# How a Small Helical Binder Meets a Bacterial O-Methyltransferase

The target is an O-methyltransferase from Bacteria.

Target sequence: MALLNWHEDFIVNLVSLVRPKIYVELGIYHCALFNRLVPFAEQLIGVDISTEAGKYMQQSSKTRFFNGTTQEFAEEVRGNTFQIDMLFIDADHSKEAVLQDFKDFFPFVAPHGLVLLHDTHPGNEQMIQPEWCGTAYLAIDELLREAGSSYELMTIPISPGLTICRKRQVQLAWQEK

Starting binder sequence: SEKKVKEVLEEIFESLLEELKNGDWEDFVRFVLSKIKKFSEDEAKFIISNAITALVIYRFFRR

In silico complex, binder last:
Amino acid sequence: MALLNWHEDFIVNLVSLVRPKIYVELGIYHCALFNRLVPFAEQLIGVDISTEAGKYMQQSSKTRFFNGTTQEFAEEVRGNTFQIDMLFIDADHSKEAVLQDFKDFFPFVAPHGLVLLHDTHPGNEQMIQPEWCGTAYLAIDELLREAGSSYELMTIPISPGLTICRKRQVQLAWQEK
Amino acid sequence: SEKKVKEVLEEIFESLLEELKNGDWEDFVRFVLSKIKKFSEDEAKFIISNAITALVIYRFFRR
Repeated sequence: MALLNWHEDFIVNLVSLVRPKIYVELGIYHCALFNRLVPFAEQLIGVDISTEAGKYMQQSSKTRFFNGTTQEFAEEVRGNTFQIDMLFIDADHSKEAVLQDFKDFFPFVAPHGLVLLHDTHPGNEQMIQPEWCGTAYLAIDELLREAGSSYELMTIPISPGLTICRKRQVQLAWQEK
Repeated sequence: SEKKVKEVLEEIFESLLEELKNGDWEDFVRFVLSKIKKFSEDEAKFIISNAITALVIYRFFRR
């Protein structure tokens, strides 16, 4: 069974419970998901290369549109004390772009923060076309090999797939209960 | 139909701990997929969203 956008209702449910302070979405298109999350986060940043995407964003003191590449946004926030509680990587669907976005933004993910990666379990060969899932699913094997103790991954095998990553915090001795 | 969705969700949540203890999370997802085949697309998405939310909370936020 293919439920092409099942991830959106799931993400709304999750965000409504987790209540991230800072949510970042890389690739917002027409803000169908982004806008639904506004009630549940304190700050939301949407990044898209298309100026058109910003026209769909809900006007709010909570929301910010960055018109540019994800690399340009990464450069803008470099050196900041910026901490992302939940990051959704959904811009470019190529393996290389997904890996680069993960690499660029993972340092800014808060301890125990979540990274969500879309299109990571295409249901058939037609879904690996660029306008569908692309090659994003190939990034997951590499991320698993590189994880060490830094994060853990869970890829939900319901087409087109969503991978949920949790950043691990090294627990300092004084933080024990 | 709302009654049937609620009953399936209760069944899924009752099985969550047992499925995760005795199998991996992939077994749980297969169980959920088996339960939604008789529902509409909208009902199936609702069931999936709640089931996967529970899985994530249990796995990443349980102590």

No measured affinities stand behind this account: the structures and the binding outcomes are all computed predictions.

## Helix 3: the C-terminal end and the central face

The first design makes the swap R59L. Relative to the baseline, here the starting design, predicted binding deteriorates sharply. R59 lies near the end of the binder's helix 3, where it only grazes the target's M154. With L59 the binder has no reliably predicted placement on the target. So slight a contact does not explain so large a loss, and the baseline stands.

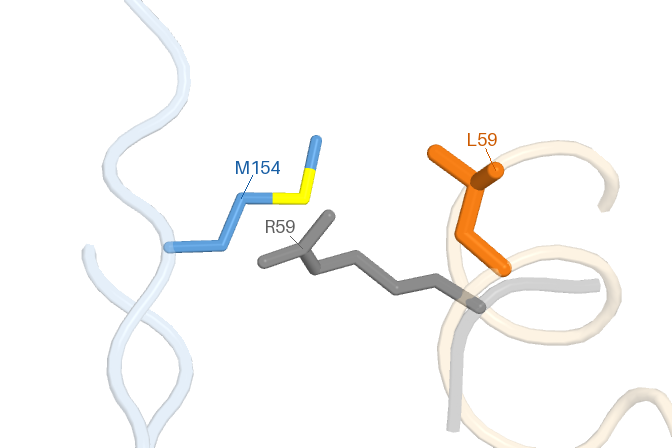
R59L beside the target's M154, with the old side chain in gray, the new one in orange and the target in blue. Here and below, any dashes link polar atoms that lie close in one sampled model; the description keeps to bonds found in a majority of the models.

The next design joins I52V/R59T, and its predicted affinity shows a large loss. I52 sits mid-helix, packed against the target's W6, F10 and I156, while R59 again just brushes M154. Neither new residue can be placed with confidence. Valine is smaller than isoleucine and may fill the pocket less well, but the two swaps cannot be separated. Neither is kept.

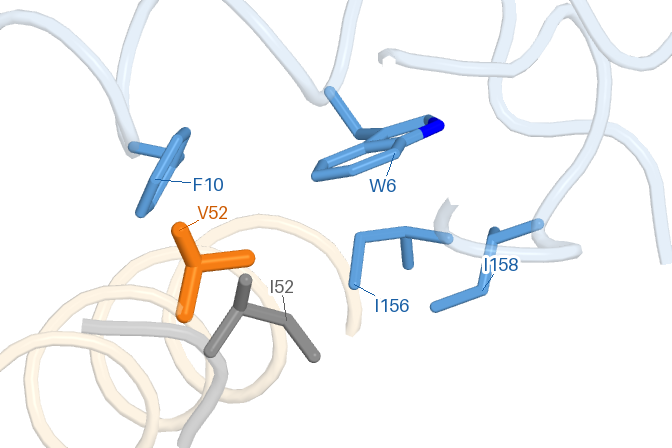
I52V laid onto the baseline's pose, with the target's W6, F10, I156 and I158.

T53S is a swap of one small hydroxyl residue for another. This variant is predicted to bind the target far less tightly than the baseline. T53 packs on the target's F10 and N13, one helical turn before I57; S53 has no dependable modelled position. The swap removes only a methyl group, and the contacts do not account for the scale of the drop. T53 stays.

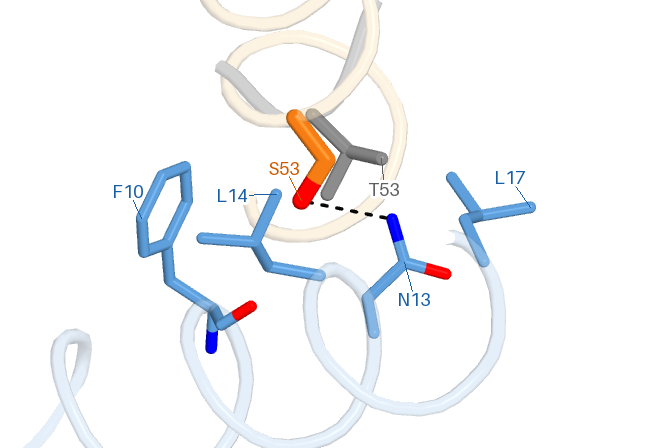
T53S near the target's F10, N13, L14 and L17.

R59A cuts the side chain at position 59 back to a methyl group. Predicted binding is far down against the baseline. The arginine's faint touch on the target's M154 gives way to a residue whose placement is unresolved. Alanine offers little surface to a methionine, yet the original contact is too weak for its loss to explain the result. R59 remains.

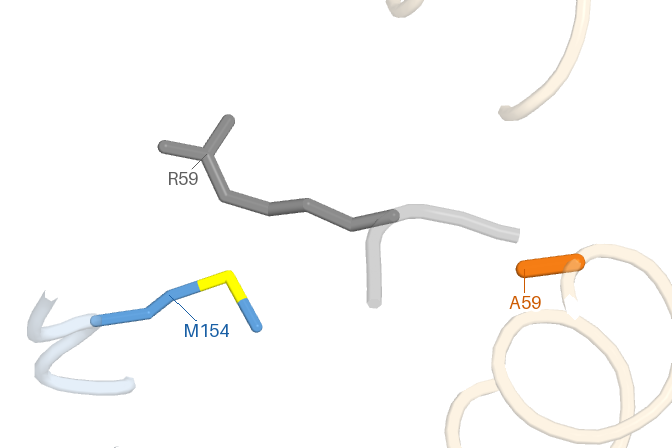
R59A laid onto the baseline's pose, beside the target's M154.

R59M puts a long, flexible, uncharged side chain at the same place. Relative to the baseline, binding is again predicted to deteriorate greatly. M59 could in principle meet the target's M154 as one greasy side chain meets another, but the model settles on no trustworthy arrangement. The contacts give no clear reason, and the arginine is retained.

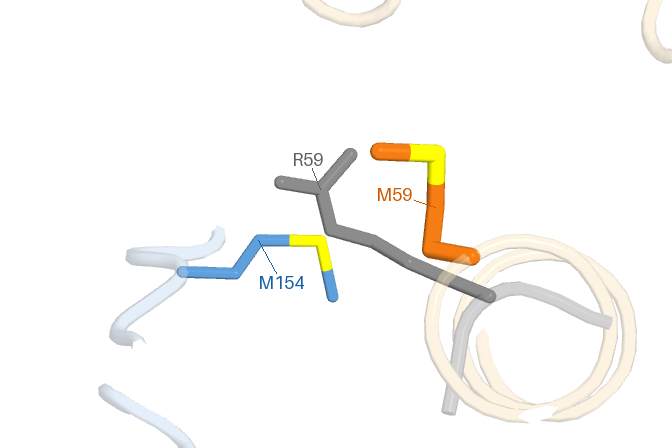
R59M facing the target's M154.

F60R moves the test one residue along. The predicted affinity change is a large loss. F60 packs on the target's E152, M154, I164 and R166, a mostly hydrophobic patch with a charged rim. R60 has no confidently modelled contacts there. A likely reason is that arginine gives up the aromatic packing and brings positive charge close to the target's own R166. F60 is kept.

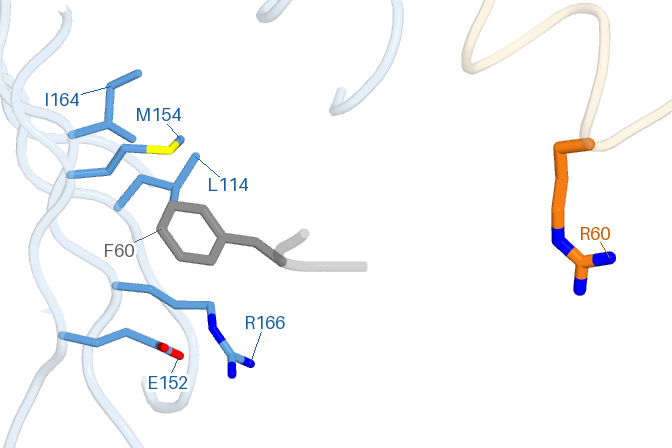
F60R laid onto the baseline's pose, among the target's L114, E152, M154, I164 and R166.

K45Q/V56I/F60M/F61N changes four residues along helix 3. The variant is predicted to bind the target much less tightly than the baseline. Before the swaps, K45 packs on the target's L3 and W6, V56 on F10, L14 and I164, F60 on its patch around M154, and F61 on V18 and L114. Afterwards none has a dependable position. Losing two aromatic side chains probably hurts, though no single swap can be blamed. All four are dropped.

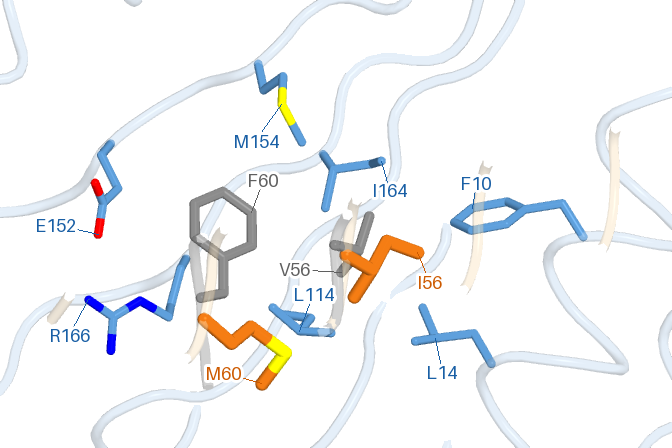
F60M and V56I laid onto the baseline's pose, with the target's F10, L14, L114, E152, M154, I164 and R166.

I48Y/R59Q enlarges one residue and neutralizes another. Predicted binding is far down against the baseline. I48 packs on the target's W6 and I158; R59 grazes M154. Both replacements lack a credible modelled pose. Tyrosine is bulkier than isoleucine and may not fit where I48 sat, but R59Q changes at the same time, so the cause stays open. Neither is carried forward.

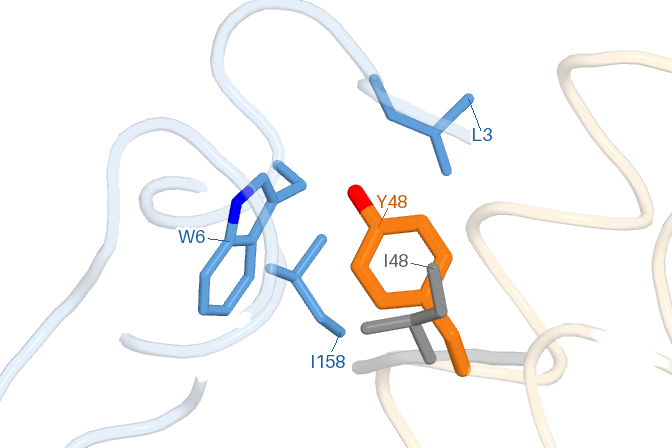
I48Y beside the target's L3, W6 and I158.

K45R/F60S keeps a positive charge at one position and removes an aromatic ring at the other. Relative to the baseline, predicted binding deteriorates heavily. K45 starts on the target's L3 and W6, and F60 on E152, M154, I164 and R166; neither new side chain has a settled place. Small, polar serine cannot replace phenylalanine's packing, which may matter here, though the pair does not isolate it. The baseline is unchanged.

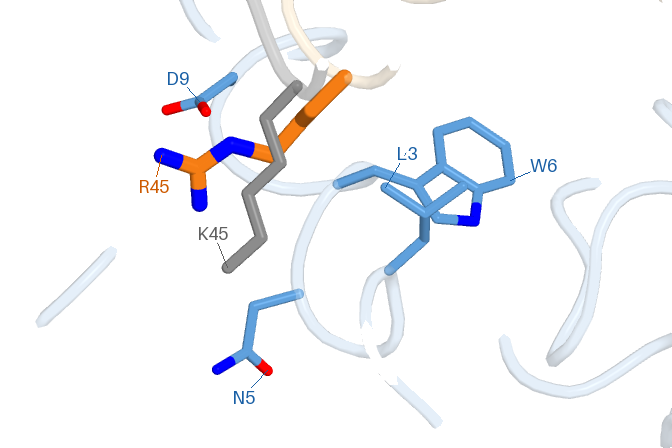
K45R near the target's L3, N5, W6 and D9.

L33F/E41R/K45Q/I52N spans helices 2 and 3. Its predicted affinity falls by a large margin. In the baseline, L33 packs on the target's I158, E41 on L3, K45 on L3 and W6, and I52 on W6, F10 and I156. The variant offers no reliable contacts at any of them. Polar asparagine suits the greasy surroundings of I52 poorly, a plausible contributor among four. None is kept.

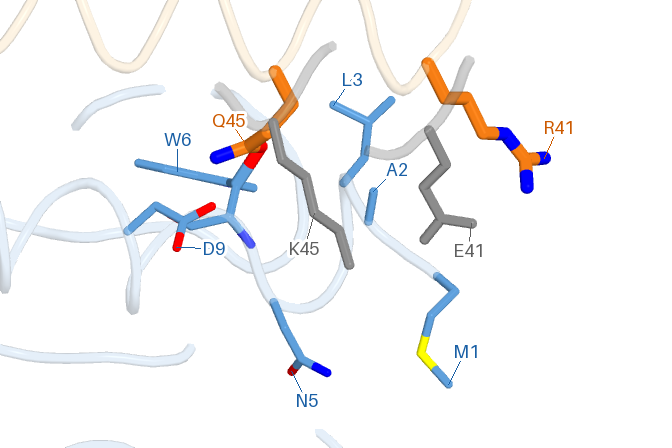
K45Q and E41R, with the target's M1, A2, L3, N5, W6 and D9.

## Helix 2 and the target's N-terminus

I36V trims one carbon from a residue at the end of helix 2. This variant is predicted to bind the target more tightly than the baseline. I36 lightly touches the target's M1 and L3; V36 keeps only the light touch on M1. Elsewhere, the binder's I48 no longer packs firmly on the target's W6 and I158. The listed contacts shrink, so they do not explain the gain. V36 joins the baseline.

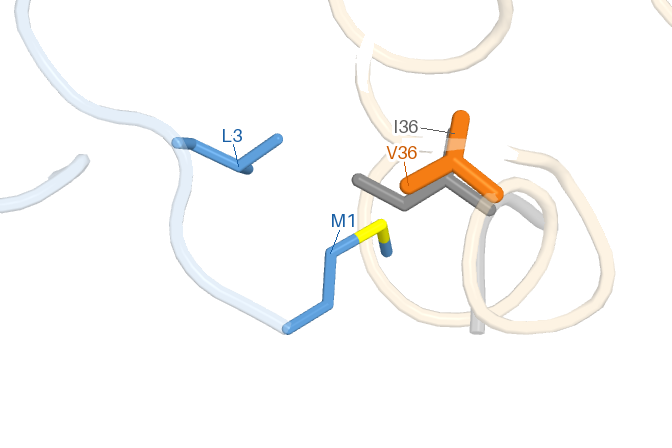
I36V beside the target's M1 and L3.

L33A/F39G/I52V/F60Y alters both helices and the loop between them. Predicted binding is far down against the new baseline. L33 packs on the target's I158, F39 skims M1, I52 packs on F10 and I156, and F60 covers its usual patch while its backbone hydrogen-bonds to R166. No replacement has a confident position. Shrinking L33 and F39 removes hydrophobic surface, a possible cause among several. All four are set aside.

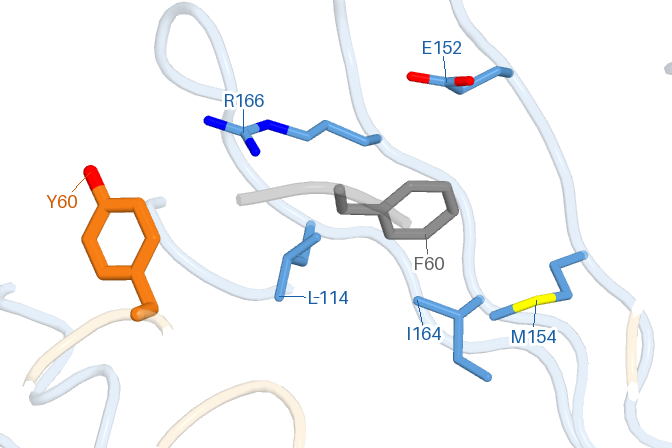
F60Y laid onto the baseline's pose, with the target's L114, E152, M154, I164 and R166.

## Helix 3 again: the polar edge and the far end

E41R/I48V/S49Q/N50D works along the first half of helix 3. Relative to the baseline, binding is predicted to deteriorate severely. S49 is the best anchored of the four: its side chain hydrogen-bonds to the backbone of the target's D9 and it also bonds to N13. E41, I48 and N50 make only light contacts. None of the new residues is placed convincingly. Glutamine is larger than serine and may crowd this close contact, but the swaps are not tested apart. S49 and its neighbors stay.

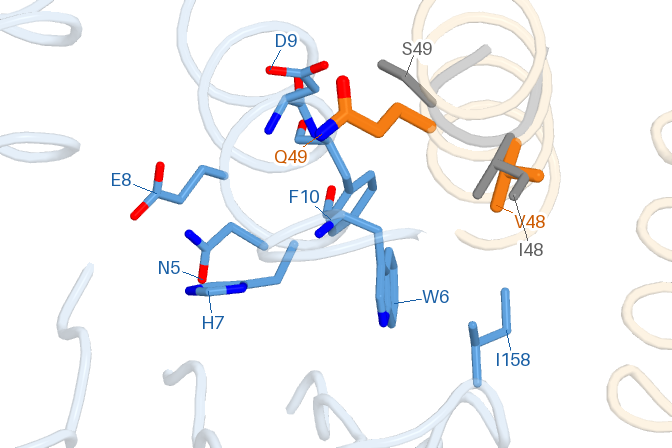
S49Q and I48V laid onto the baseline's pose, around the target's N5, W6, H7, E8, D9, F10 and I158.

R59W places a large aromatic at position 59. The predicted affinity change is a gain. R59 packs on the target's M154 in this baseline, and W59 does too. The binder's I48 and I52 gain packing on W6, and I52 also reaches I158, while side-chain hydrogen bonds from K45, S49 and T53 are lost. A broad aromatic surface suits methionine, which may outweigh those losses. W59 is carried forward.

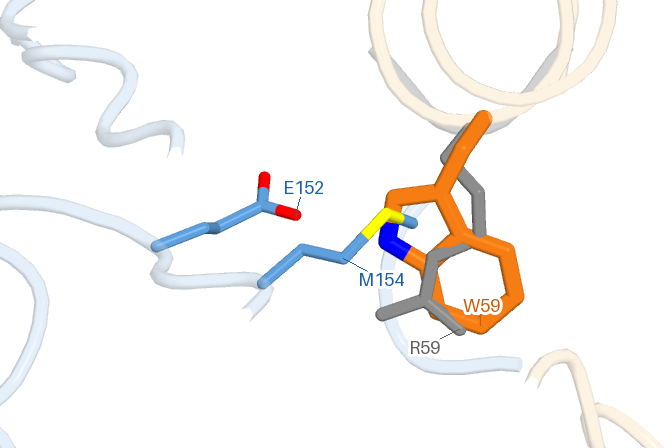
R59W beside the target's E152 and M154.

E41S/R63Q removes a charge at each end of helix 3's stretch. The variant is predicted to bind the target less tightly than the baseline. Residue 41 has no lasting target contact before or after. R63, in the tail beyond the helix, forms a salt bridge with the target's E152; Q63 merely skims L172 and W174. Neutral glutamine cannot keep that salt bridge, the likeliest reason for the decline, though E41S is not excluded. Both swaps are rejected.

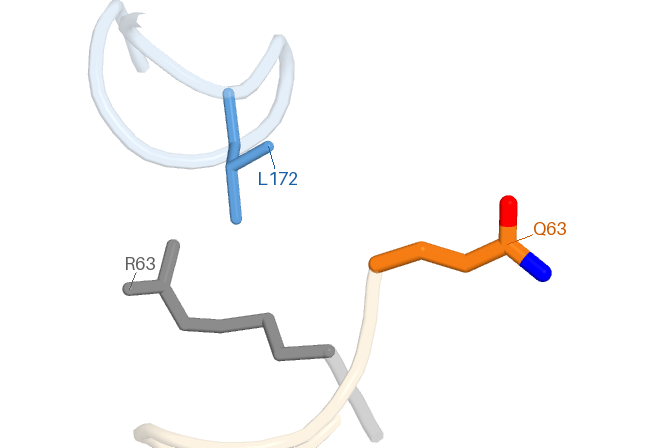
R63Q near the target's L172, with the old binder laid onto the new pose.

K45R/I52L/T53S/F61Y makes four mostly conservative changes. Predicted binding is up against the baseline. R45's side chain hydrogen-bonds to the backbone of the target's L4, where K45 had only light contacts. L52 holds W6, F10 and I156 but releases I158. S53 trades packing on F10 and N13 for a hydrogen bond to N13, and Y61 keeps R166 but loses L114. The binder's S49 also bonds to F10 and N13. The new polar contacts may help, but no one swap earns the credit. All four enter the baseline.

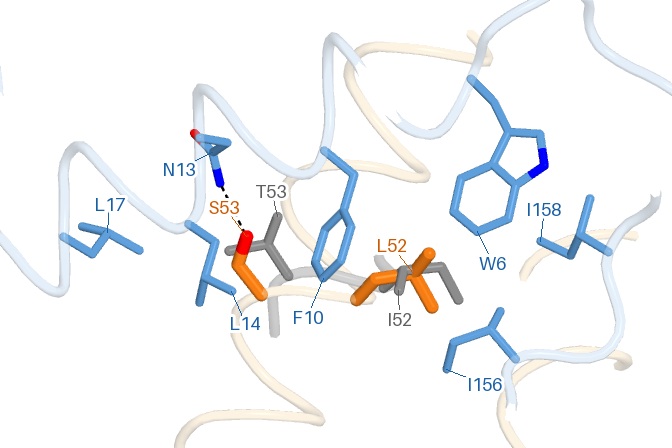
I52L and T53S among the target's W6, F10, N13, L14, L17, I156 and I158.

## The start of helix 2

E26R reverses a charge. Relative to the baseline, predicted binding persists essentially unchanged. E26 packs on the target's P157, and R26 makes no lasting contact. Nearby, the binder's W25 gains packing on T155 but loses its hydrogen bond to that residue's backbone; V29 lets go of I158 as I48 picks it up. These gains and losses may roughly cancel. The swap is not carried forward.

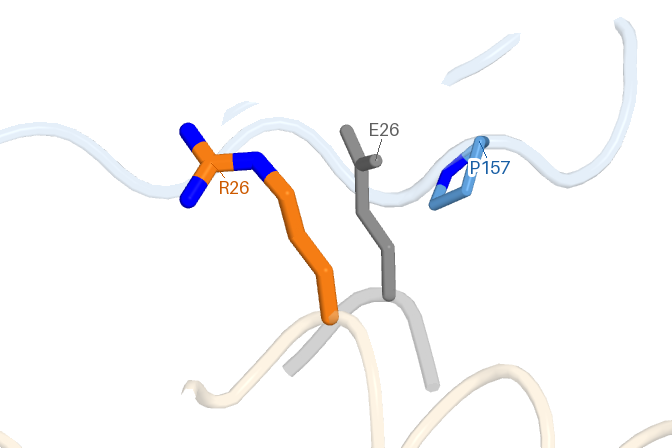
E26R beside the target's P157.

W25Y exchanges one aromatic for a smaller one. Predicted affinity is at parity with the baseline. W25 packs on the target's M154 and its side chain hydrogen-bonds to the backbone of T155; Y25 does both as well. Tyrosine is aromatic and carries a polar group, which probably explains the even result. W25 stays for now.

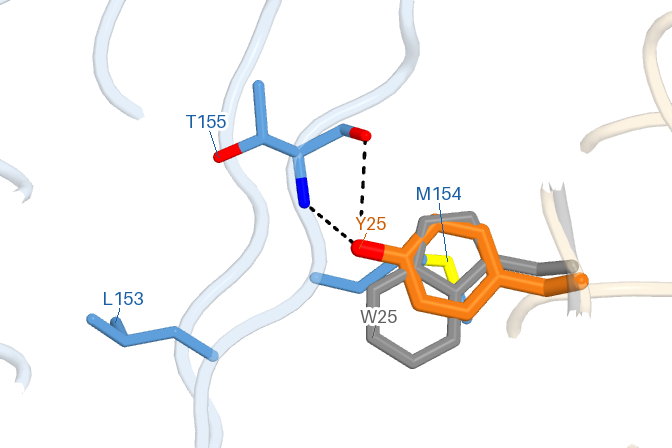
W25Y with the target's L153, M154 and T155.

W25Y/E26R brings those two swaps together. This variant is predicted to bind the target more tightly than the baseline. Y25 keeps its earlier contacts and adds packing on T155, while R26 now stays packed on P157. Farther off, the binder's R45 packs on W6 and forms a salt bridge with D9, and F60 reaches L114. The added opposite-charge pairing may contribute. Since each swap alone is level, the gain belongs to the pair. Both are kept.

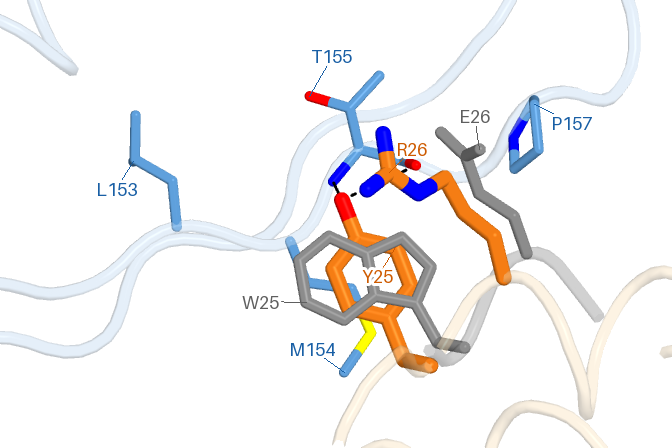
W25Y and E26R with the target's L153, M154, T155 and P157.

## The completed interface

The last design is the overall best, and is predicted to bind far better than the start. It carries W25Y, E26R, I36V, K45R, I52L, T53S, R59W and F61Y.

Final binder sequence: SEKKVKEVLEEIFESLLEELKNGDYRDFVRFVLSKVKKFSEDEARFIISNALSALVIYWFYRR

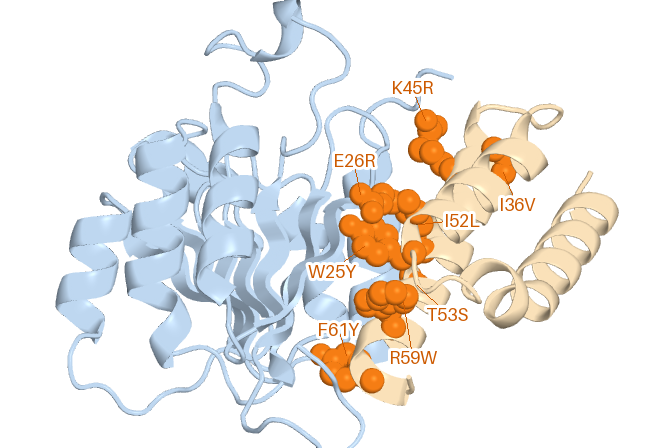
The whole final complex, with the target in pale blue, the binder in pale orange and the side chains changed from the start as orange spheres.

## What this target wants from a binder

The predictions favor a hydrophobic face on two helices with polar contacts around it. On helix 3, position 52 calls for a full-sized aliphatic residue against the target's W6, F10 and I156. Isoleucine and leucine both appear in favorable designs, while valine and asparagine appear only in failing combinations. V56 fills the neighboring space by F10, L14 and I164. On helix 2, V29 and L33 cover the target's I156 to I158 stretch.

Aromatics suit the region around the target's M154. F60 is the clearest case: arginine there is predicted to be very costly by itself, and serine, methionine and tyrosine all sit in losing combinations. At position 59, tryptophan is favored, whereas leucine, alanine and methionine each fare badly, though in the original background. At position 25, tryptophan and tyrosine perform alike alone, and tyrosine does better beside R26.

The polar contacts reward matching. R45 can pair with the target's D9, and R63 with E152; losing the latter coincides with weaker predicted binding, although another swap accompanies it. S49 is best left small and able to hydrogen-bond near F10 and N13. Position 53 depends on context: serine is predicted to do badly alone in the starting design, yet belongs to a favorable group later.

What to avoid, then, is positive charge in the F60 patch and, more tentatively, polar or undersized residues at position 52 and bulk at position 49. The gain from V36 and the losses from small changes at 53 and 59 are a caution too: contacts alone do not explain every prediction.